Mutating a minibinder against a Cytophagales phosphohistidine phosphatase

The target, a phosphohistidine phosphatase from Cytophagales (possibly one domain of it): MARWLYLMRHAQSAERQSGQHDKDRDLTGTGMKEAATIGHFLKKNNYDVDLIVSSAAKRAESTARLVHGILNLKTEIHVEESLYEASVRNLLELTCGLDDGFKNILLIGHNPYISYFAELLTKAEIGSMATAGLVSIQFEISKWAEVTEGSGSFENYIHPSIIE

The starting design, an 86-residue minibinder: SLENEYLELSDRAELFVYFDEEGNREGLLIINADSEDEIEERLEEAVEIINEELDVDVDADDFEILEFYEYDDPNEYTVIYEVELN

Predicted complex (target, then binder):
Amino acid sequence: MARWLYLMRHAQSAERQSGQHDKDRDLTGTGMKEAATIGHFLKKNNYDVDLIVSSAAKRAESTARLVHGILNLKTEIHVEESLYEASVRNLLELTCGLDDGFKNILLIGHNPYISYFAELLTKAEIGSMATAGLVSIQFEISKWAEVTEGSGSFENYIHPSIIE
Amino acid sequence: SLENEYLELSDRAELFVYFDEEGNREGLLIINADSEDEIEERLEEAVEIINEELDVDVDADDFEILEFYEYDDPNEYTVIYEVELN
Repeated sequence: MARWLYLMRHAQSAERQSGQHDKDRDLTGTGMKEAATIGHFLKKNNYDVDLIVSSAAKRAESTARLVHGILNLKTEIHVEESLYEASVRNLLELTCGLDDGFKNILLIGHNPYISYFAELLTKAEIGSMATAGLVSIQFEISKWAEVTEGSGSFENYIHPSIIE
Repeated sequence: SLENEYLELSDRAELFVYFDEEGNREGLLIINADSEDEIEERLEEAVEIINEELDVDVDADDFEILEFYEYDDPNEYTVIYEVELN
């Protein structure tokens, strides 16, 4: 049985303003357009996304909302607090705990750990993911708890500068 | 405070409010539609809601198409507009 995990780095974000908490930094206008471009690519190419899981940072939530809106998804975005400062180990634990009722999940997080996690799962050399970059990973599993290092097949890495 | 906002205007229309580097308030409106005629209808509905919710005075002509996406199977449209919000 195939399950898909899409790992996405949030889109381009504004620099931290004086007195602003990092968690409250949000997307630039360019970042908004980056997220929309990825959403369009997913919809145009008939990617199935059952659930979006987002970091609690505003920039990740905004990225998620743009993609969610373009895909016209019926499932609500799941905001996961532990993603905000997640290590690679935290990302693996979260992934193993995902609801088995959702087979195709988009997870939106932060560099560098989202990039390291993609490499951990696939053993592919991906490097530092661009803003709004998305890695597609296929697993031959029946439950998310079966996810482990090297268990995913790298299928594609897309980002806004290569699809426009 | 210059904070981004998100407004769900309807099941088919969402507005993202943000500020450019000069502090100008900008809107990015996403409309999903099943036909080109529906796009125009949804835009006019969105304009009414935006003017009321944000206390501004824009009209449909103030919205510039940033992206126009057409999909097959099923045939549907996604239009992204940008607008200056005073």

The site was a mostly helical face of the target, where the nonpolar Met32, Leu66 and Ile70 lay among polar and charged residues such as Asp26, Lys33, His40, Lys43 and Arg65. The binder met this face with five strands and nearby loops. All structures and binding effects described here were predicted by a model, and none is an experimental finding. At each step, one mutation was made to the best design so far and judged against it.

1. Asp11Glu lengthened an acidic side chain in a binder loop, where the aspartate only grazed target Asn72. The mutation was predicted to be neutral and was not kept. The glutamate found no lasting partner, so the extra methylene group apparently had little to offer.

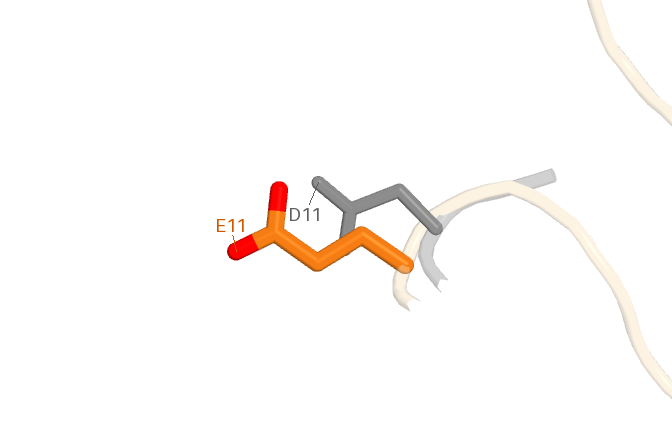
Asp11Glu, with the old side chain in gray and the new one in orange; target residues, blue in the close-ups, are too distant to be drawn here. Throughout, dashed lines are the polar contacts of just the one model drawn; the text follows the consensus of the predictions, so the two can differ.

2. Asp11Gln replaced the same aspartate, at the fringe of target Asn72, with an uncharged amide. Computed binding stayed about level, and Asp11 remained. Glutamine also made no steady contact, and the two results suggested that neither charge nor exact length mattered much here in the starting design.

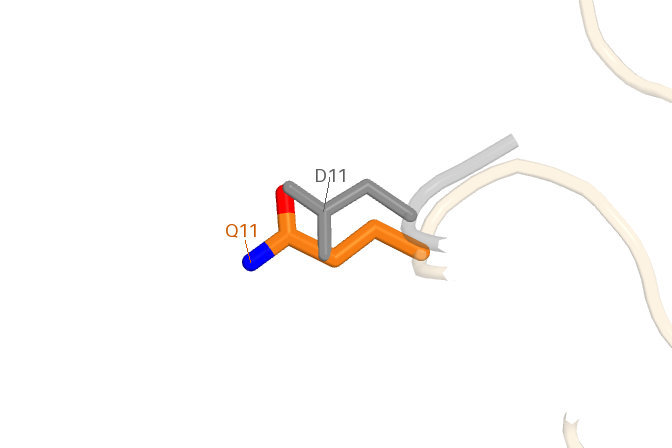
Asp11Gln, with no target residue near enough to be drawn.

3. Tyr6Lys put a flexible, positive side chain on the binder's first strand, in place of a ring that rested against target Arg65. The variant underperformed in silico and was dropped. Lysine hardly reached the arginine. An aromatic ring offers a flat surface to a guanidinium group, and lysine probably lost that benefit while introducing a like charge.

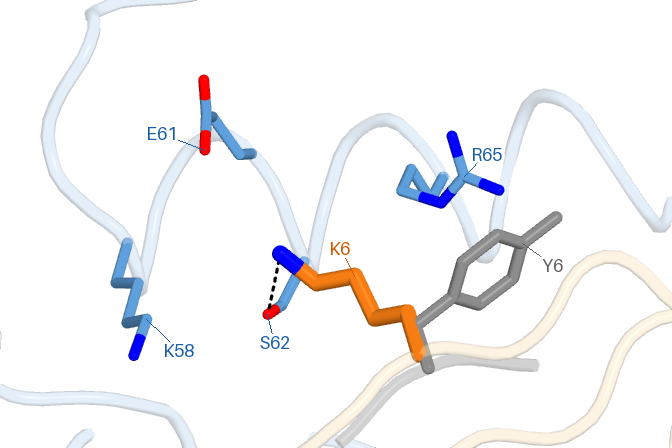
Tyr6Lys beside target Lys58, Glu61, Ser62 and Arg65.

4. Tyr6Leu offered target Arg65 an aliphatic neighbor instead of the tyrosine. Computed binding went down, so Tyr6 stayed. Leucine did lie against the arginine, and binder Asn4 and Asn32 gained contacts with target Met32 and Asn72, respectively. Since an uncharged replacement also fell short, loss of the ring was a likelier common cause than repulsion.

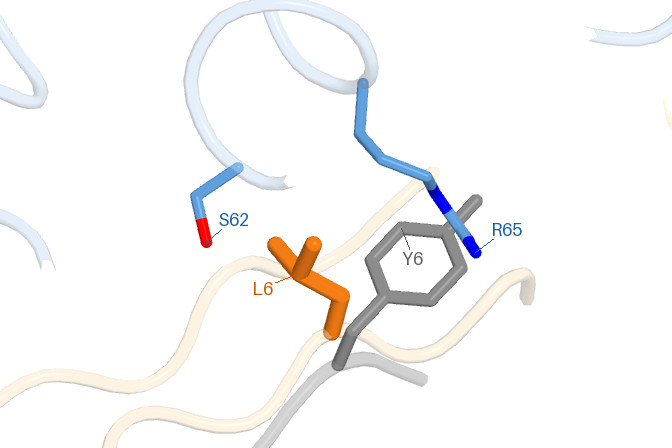
Tyr6Leu with target Ser62 and Arg65.

5. Phe16Val shrank a residue on the binder's second strand that spanned target Met32, Arg65 and Leu66. This was predicted to be deleterious and was set aside. Valine reached only Met32. New contacts from binder Asn4 to target Met32 and from binder Tyr6 to target Ser62 seemingly could not make up for the ring's broad coverage.

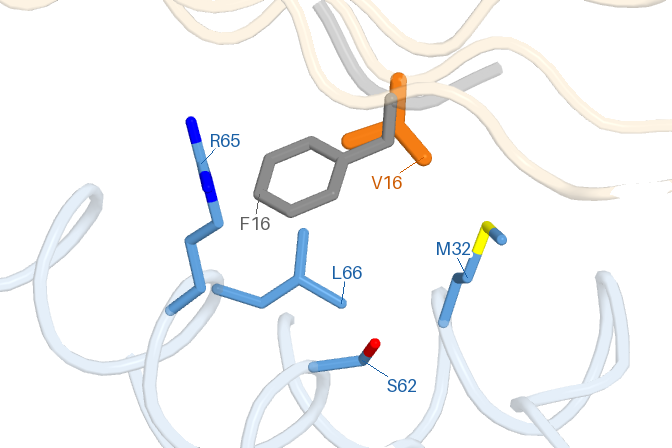
Phe16Val among target Met32, Ser62, Arg65 and Leu66.

6. Tyr18Gln, also on the second strand, exchanged a ring lying against target Gly29 and Met32 for a slimmer polar side chain. The modelled interface improved, and this became the best design so far. Gln18 hydrogen-bonded to target Asp26, a natural pairing of amide donor and carboxylate acceptor. Binder Glu14 gained a hydrogen bond to target His68, as did the backbone of binder Asp11 to target Lys74. Binder Phe16 traded target Met32 for Ser62, while binder Asn4 lost its packing against target Asp26 and its bond to the Leu27 backbone. The benefit may have come from this wider rearrangement as well as from the glutamine's own bond.

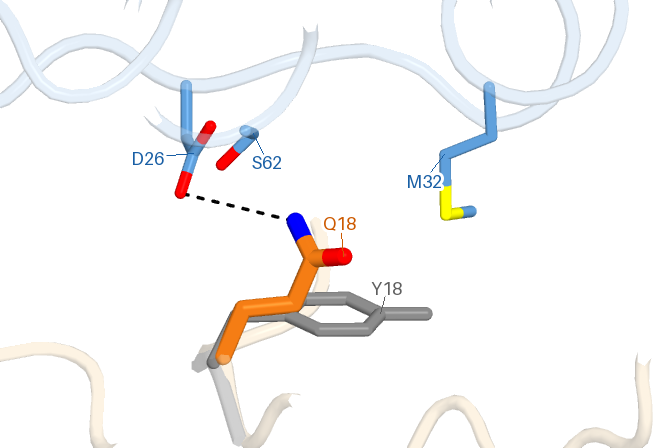
Tyr18Gln with target Asp26, Met32 and Ser62, the old binder overlaid on the new pose.

7. Glu5Leu made a first-strand position hydrophobic, where the glutamate had no persistent contact with the target. Computed binding fell sharply, and the mutation was discarded. The variant could not be placed reliably on the target. The contacts did not explain this result, although an effect on the binder's own fold was possible.

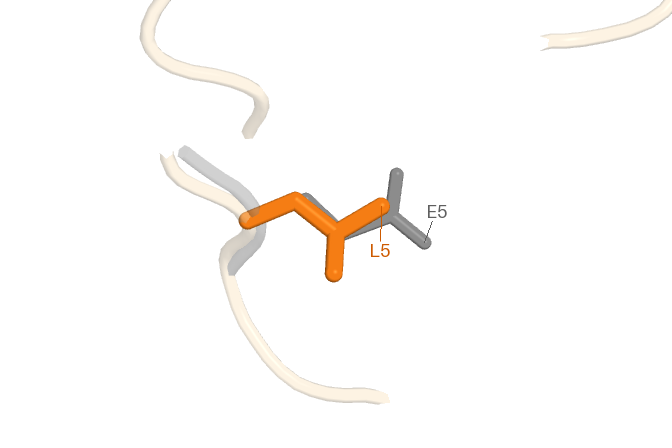
Glu5Leu overlaid on the earlier design's pose, with no target residue close enough to be drawn.

8. Tyr71Val shortened a residue on the binder's fourth strand that hydrogen-bonded to target His40 and lay against His40, Lys43 and Lys44. The modelled interface deteriorated badly, so the tyrosine was retained. Valine touched only Lys43, and the binder shifted, gaining some contacts but losing hydrogen bonds to target Asp26, His68 and Lys74. The large ring and its hydroxyl probably helped hold the whole binder in position.

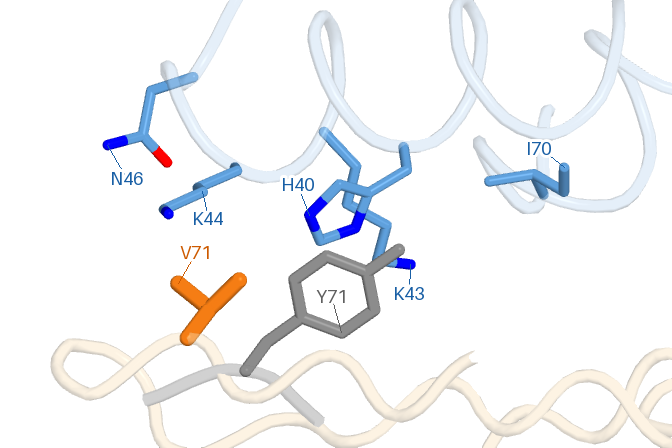
Tyr71Val near target His40, Lys43, Lys44, Asn46 and Ile70.

9. Tyr69His placed a smaller, more polar ring on the same strand. The tyrosine had nestled against target Ala36 and His40 and hydrogen-bonded to the Ala36 backbone. The mutation was expected to hurt greatly and was not adopted. No dependable binding arrangement emerged, perhaps because histidine was too short to reproduce the backbone bond and the packing together.

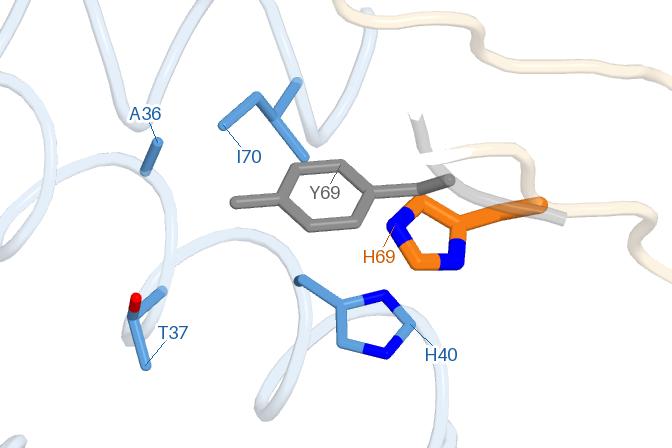
Tyr69His with target Ala36, Thr37, His40 and Ile70.

10. Glu14Leu removed the second-strand carboxylate that hydrogen-bonded to target His68. This variant underperformed by a wide margin in silico and was rejected. Leucine merely brushed target Arg65 and Gly69. Hydrogen bonds to target Lys74 and the Ala36 backbone also disappeared, and binder Glu3 came near the like-charged target Asp24. Leucine's side chain cannot hydrogen-bond, and losing the His68 link plausibly unsettled the rest.

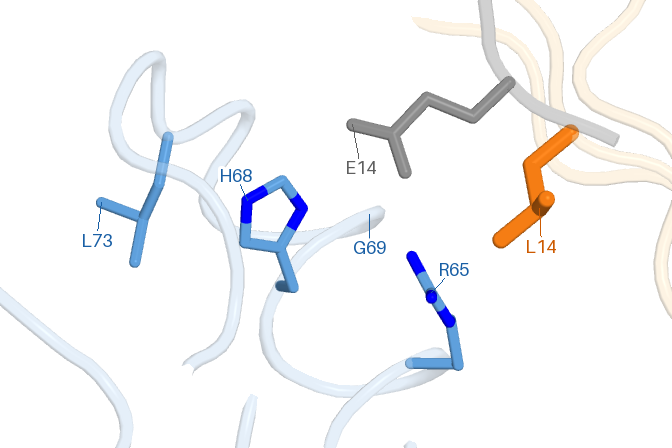
Glu14Leu beside target Arg65, His68, Gly69 and Leu73.

11. Ile30Gly stripped the binder's third strand of a side chain that covered target Leu66, Gly69 and Ile70. It was predicted to be strongly deleterious, and Ile30 stayed. The binder's position on the target became uncertain. Glycine likely left the nonpolar patch uncovered, and its flexibility may also have weakened the strand.

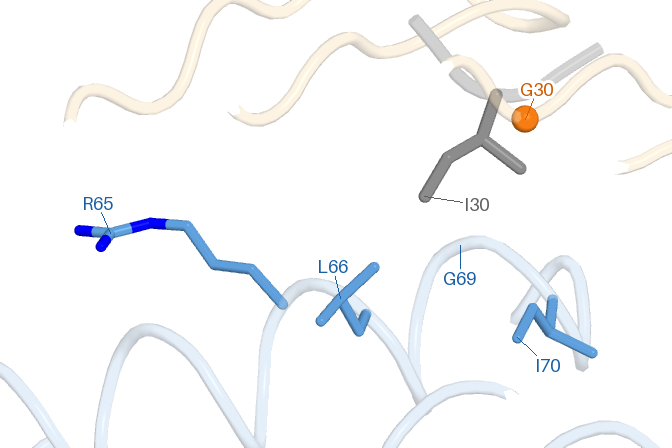
Ile30Gly with target Arg65, Leu66, Gly69 and Ile70.

12. Leu28Phe enlarged a third-strand residue that leaned on target Met32. Computed binding went up, and the mutation was carried forward with Tyr18Gln. Phe28 kept the Met32 contact, binder Phe16 regained target Met32 and Leu66, and binder Gln18 settled against target Asp26, although binder Tyr69 lost its packing with target Ala36. Aromatic rings pair well with methionine, so a fuller hydrophobic cluster was a reasonable explanation.

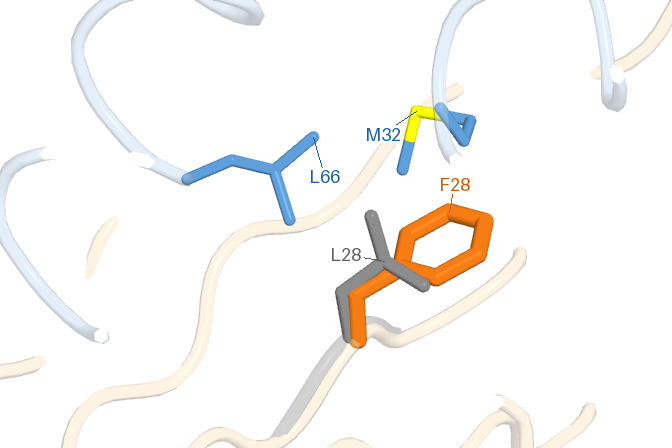
Leu28Phe next to target Met32 and Leu66.

13. Pro74Lys introduced a long, charged side chain into a binder loop, where proline had no regular partner on the target. The variant outperformed the best design so far in silico and took its place. The new lysine lay along target Lys43 and hydrogen-bonded to target Asn46, while binder Ile80 gained contact with target Leu66. Its reach probably extended the interface, though releasing proline's backbone constraint may have contributed.

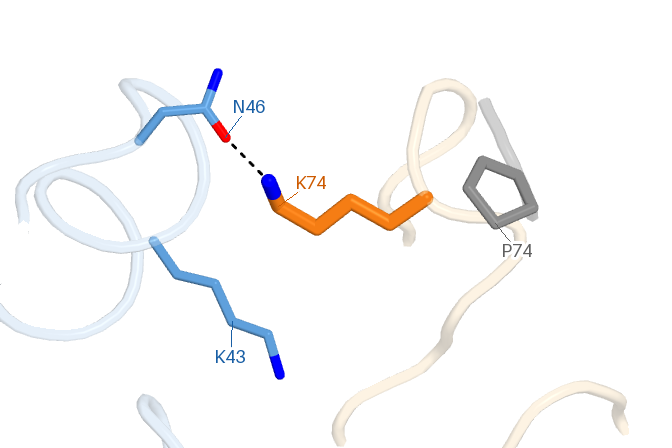
Pro74Lys with target Lys43 and Asn46.

14. Glu21Gln removed the charge from a binder loop residue that only skimmed target Gln17. The predicted effect was neutral, so Glu21 was left in place. Glutamine made fuller contact with Gln17, but this contact apparently added little.

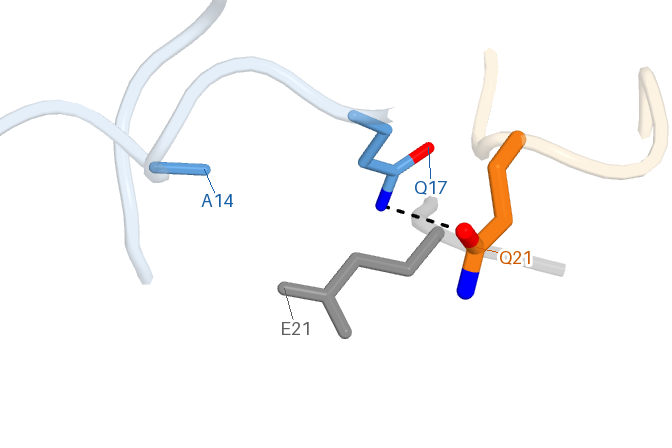
Glu21Gln near target Ala14 and Gln17.

15. Glu14Asn substituted a shorter, uncharged amide for the binder glutamate that bonded to target His68 and rested against Gly69. Computed binding dropped steeply, and the mutation was not kept. Asparagine made only glancing contact with Gly69, and the binder also lost its hydrogen bonds to target Asp26 and Lys74. Together with Glu14Leu, this suggested that the position needed glutamate's reach, its charge or both, and that polarity alone was insufficient.

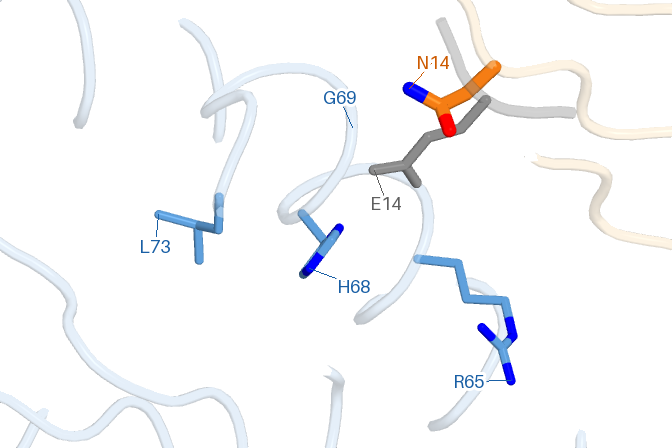
Glu14Asn with target Arg65, His68, Gly69 and Leu73.

The best design overall carried Tyr18Gln + Leu28Phe + Pro74Lys. It far outperformed the starting design in silico, and its interface was predicted with confidence.

Its sequence: SLENEYLELSDRAELFVQFDEEGNREGFLIINADSEDEIEERLEEAVEIINEELDVDVDADDFEILEFYEYDDKNEYTVIYEVELN

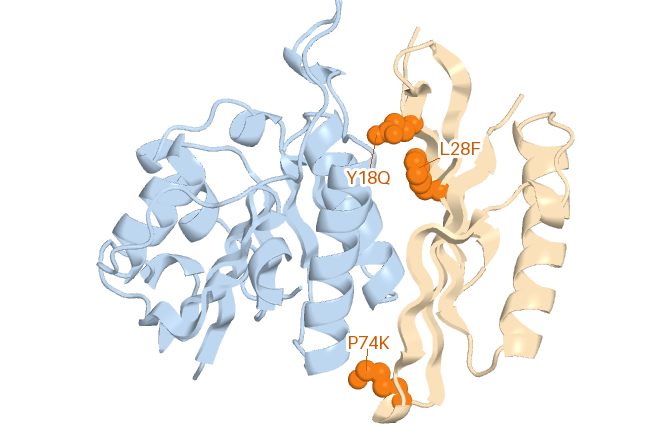
The whole final complex, with the target in pale blue, the binder in pale orange and the side chains that differ from the start as orange spheres.

For this target, the predictions favored large hydrophobic side chains over the nonpolar patches: binder Phe16 and Phe28 around target Met32, and binder Ile30 over target Leu66, Gly69 and Ile70. They also favored tyrosines where the surface was more polar, with binder Tyr6 against target Arg65, and binder Tyr69 and Tyr71 combining packing with hydrogen bonds around target His40.

The preferred polar residues were those able to reach a specific partner: binder Glu14 to target His68, binder Gln18 to target Asp26, and binder Lys74 to target Asn46. Conservative changes at binder loop positions 11 and 21 made little computed difference. The predictions argued against giving up the rings at binder positions 6, 16 and 71, shrinking binder Tyr69 or Ile30, or replacing binder Glu14 with a shorter or nonpolar residue. They also disfavored leucine at binder position 5, even though the glutamate there had no steady contact with the target.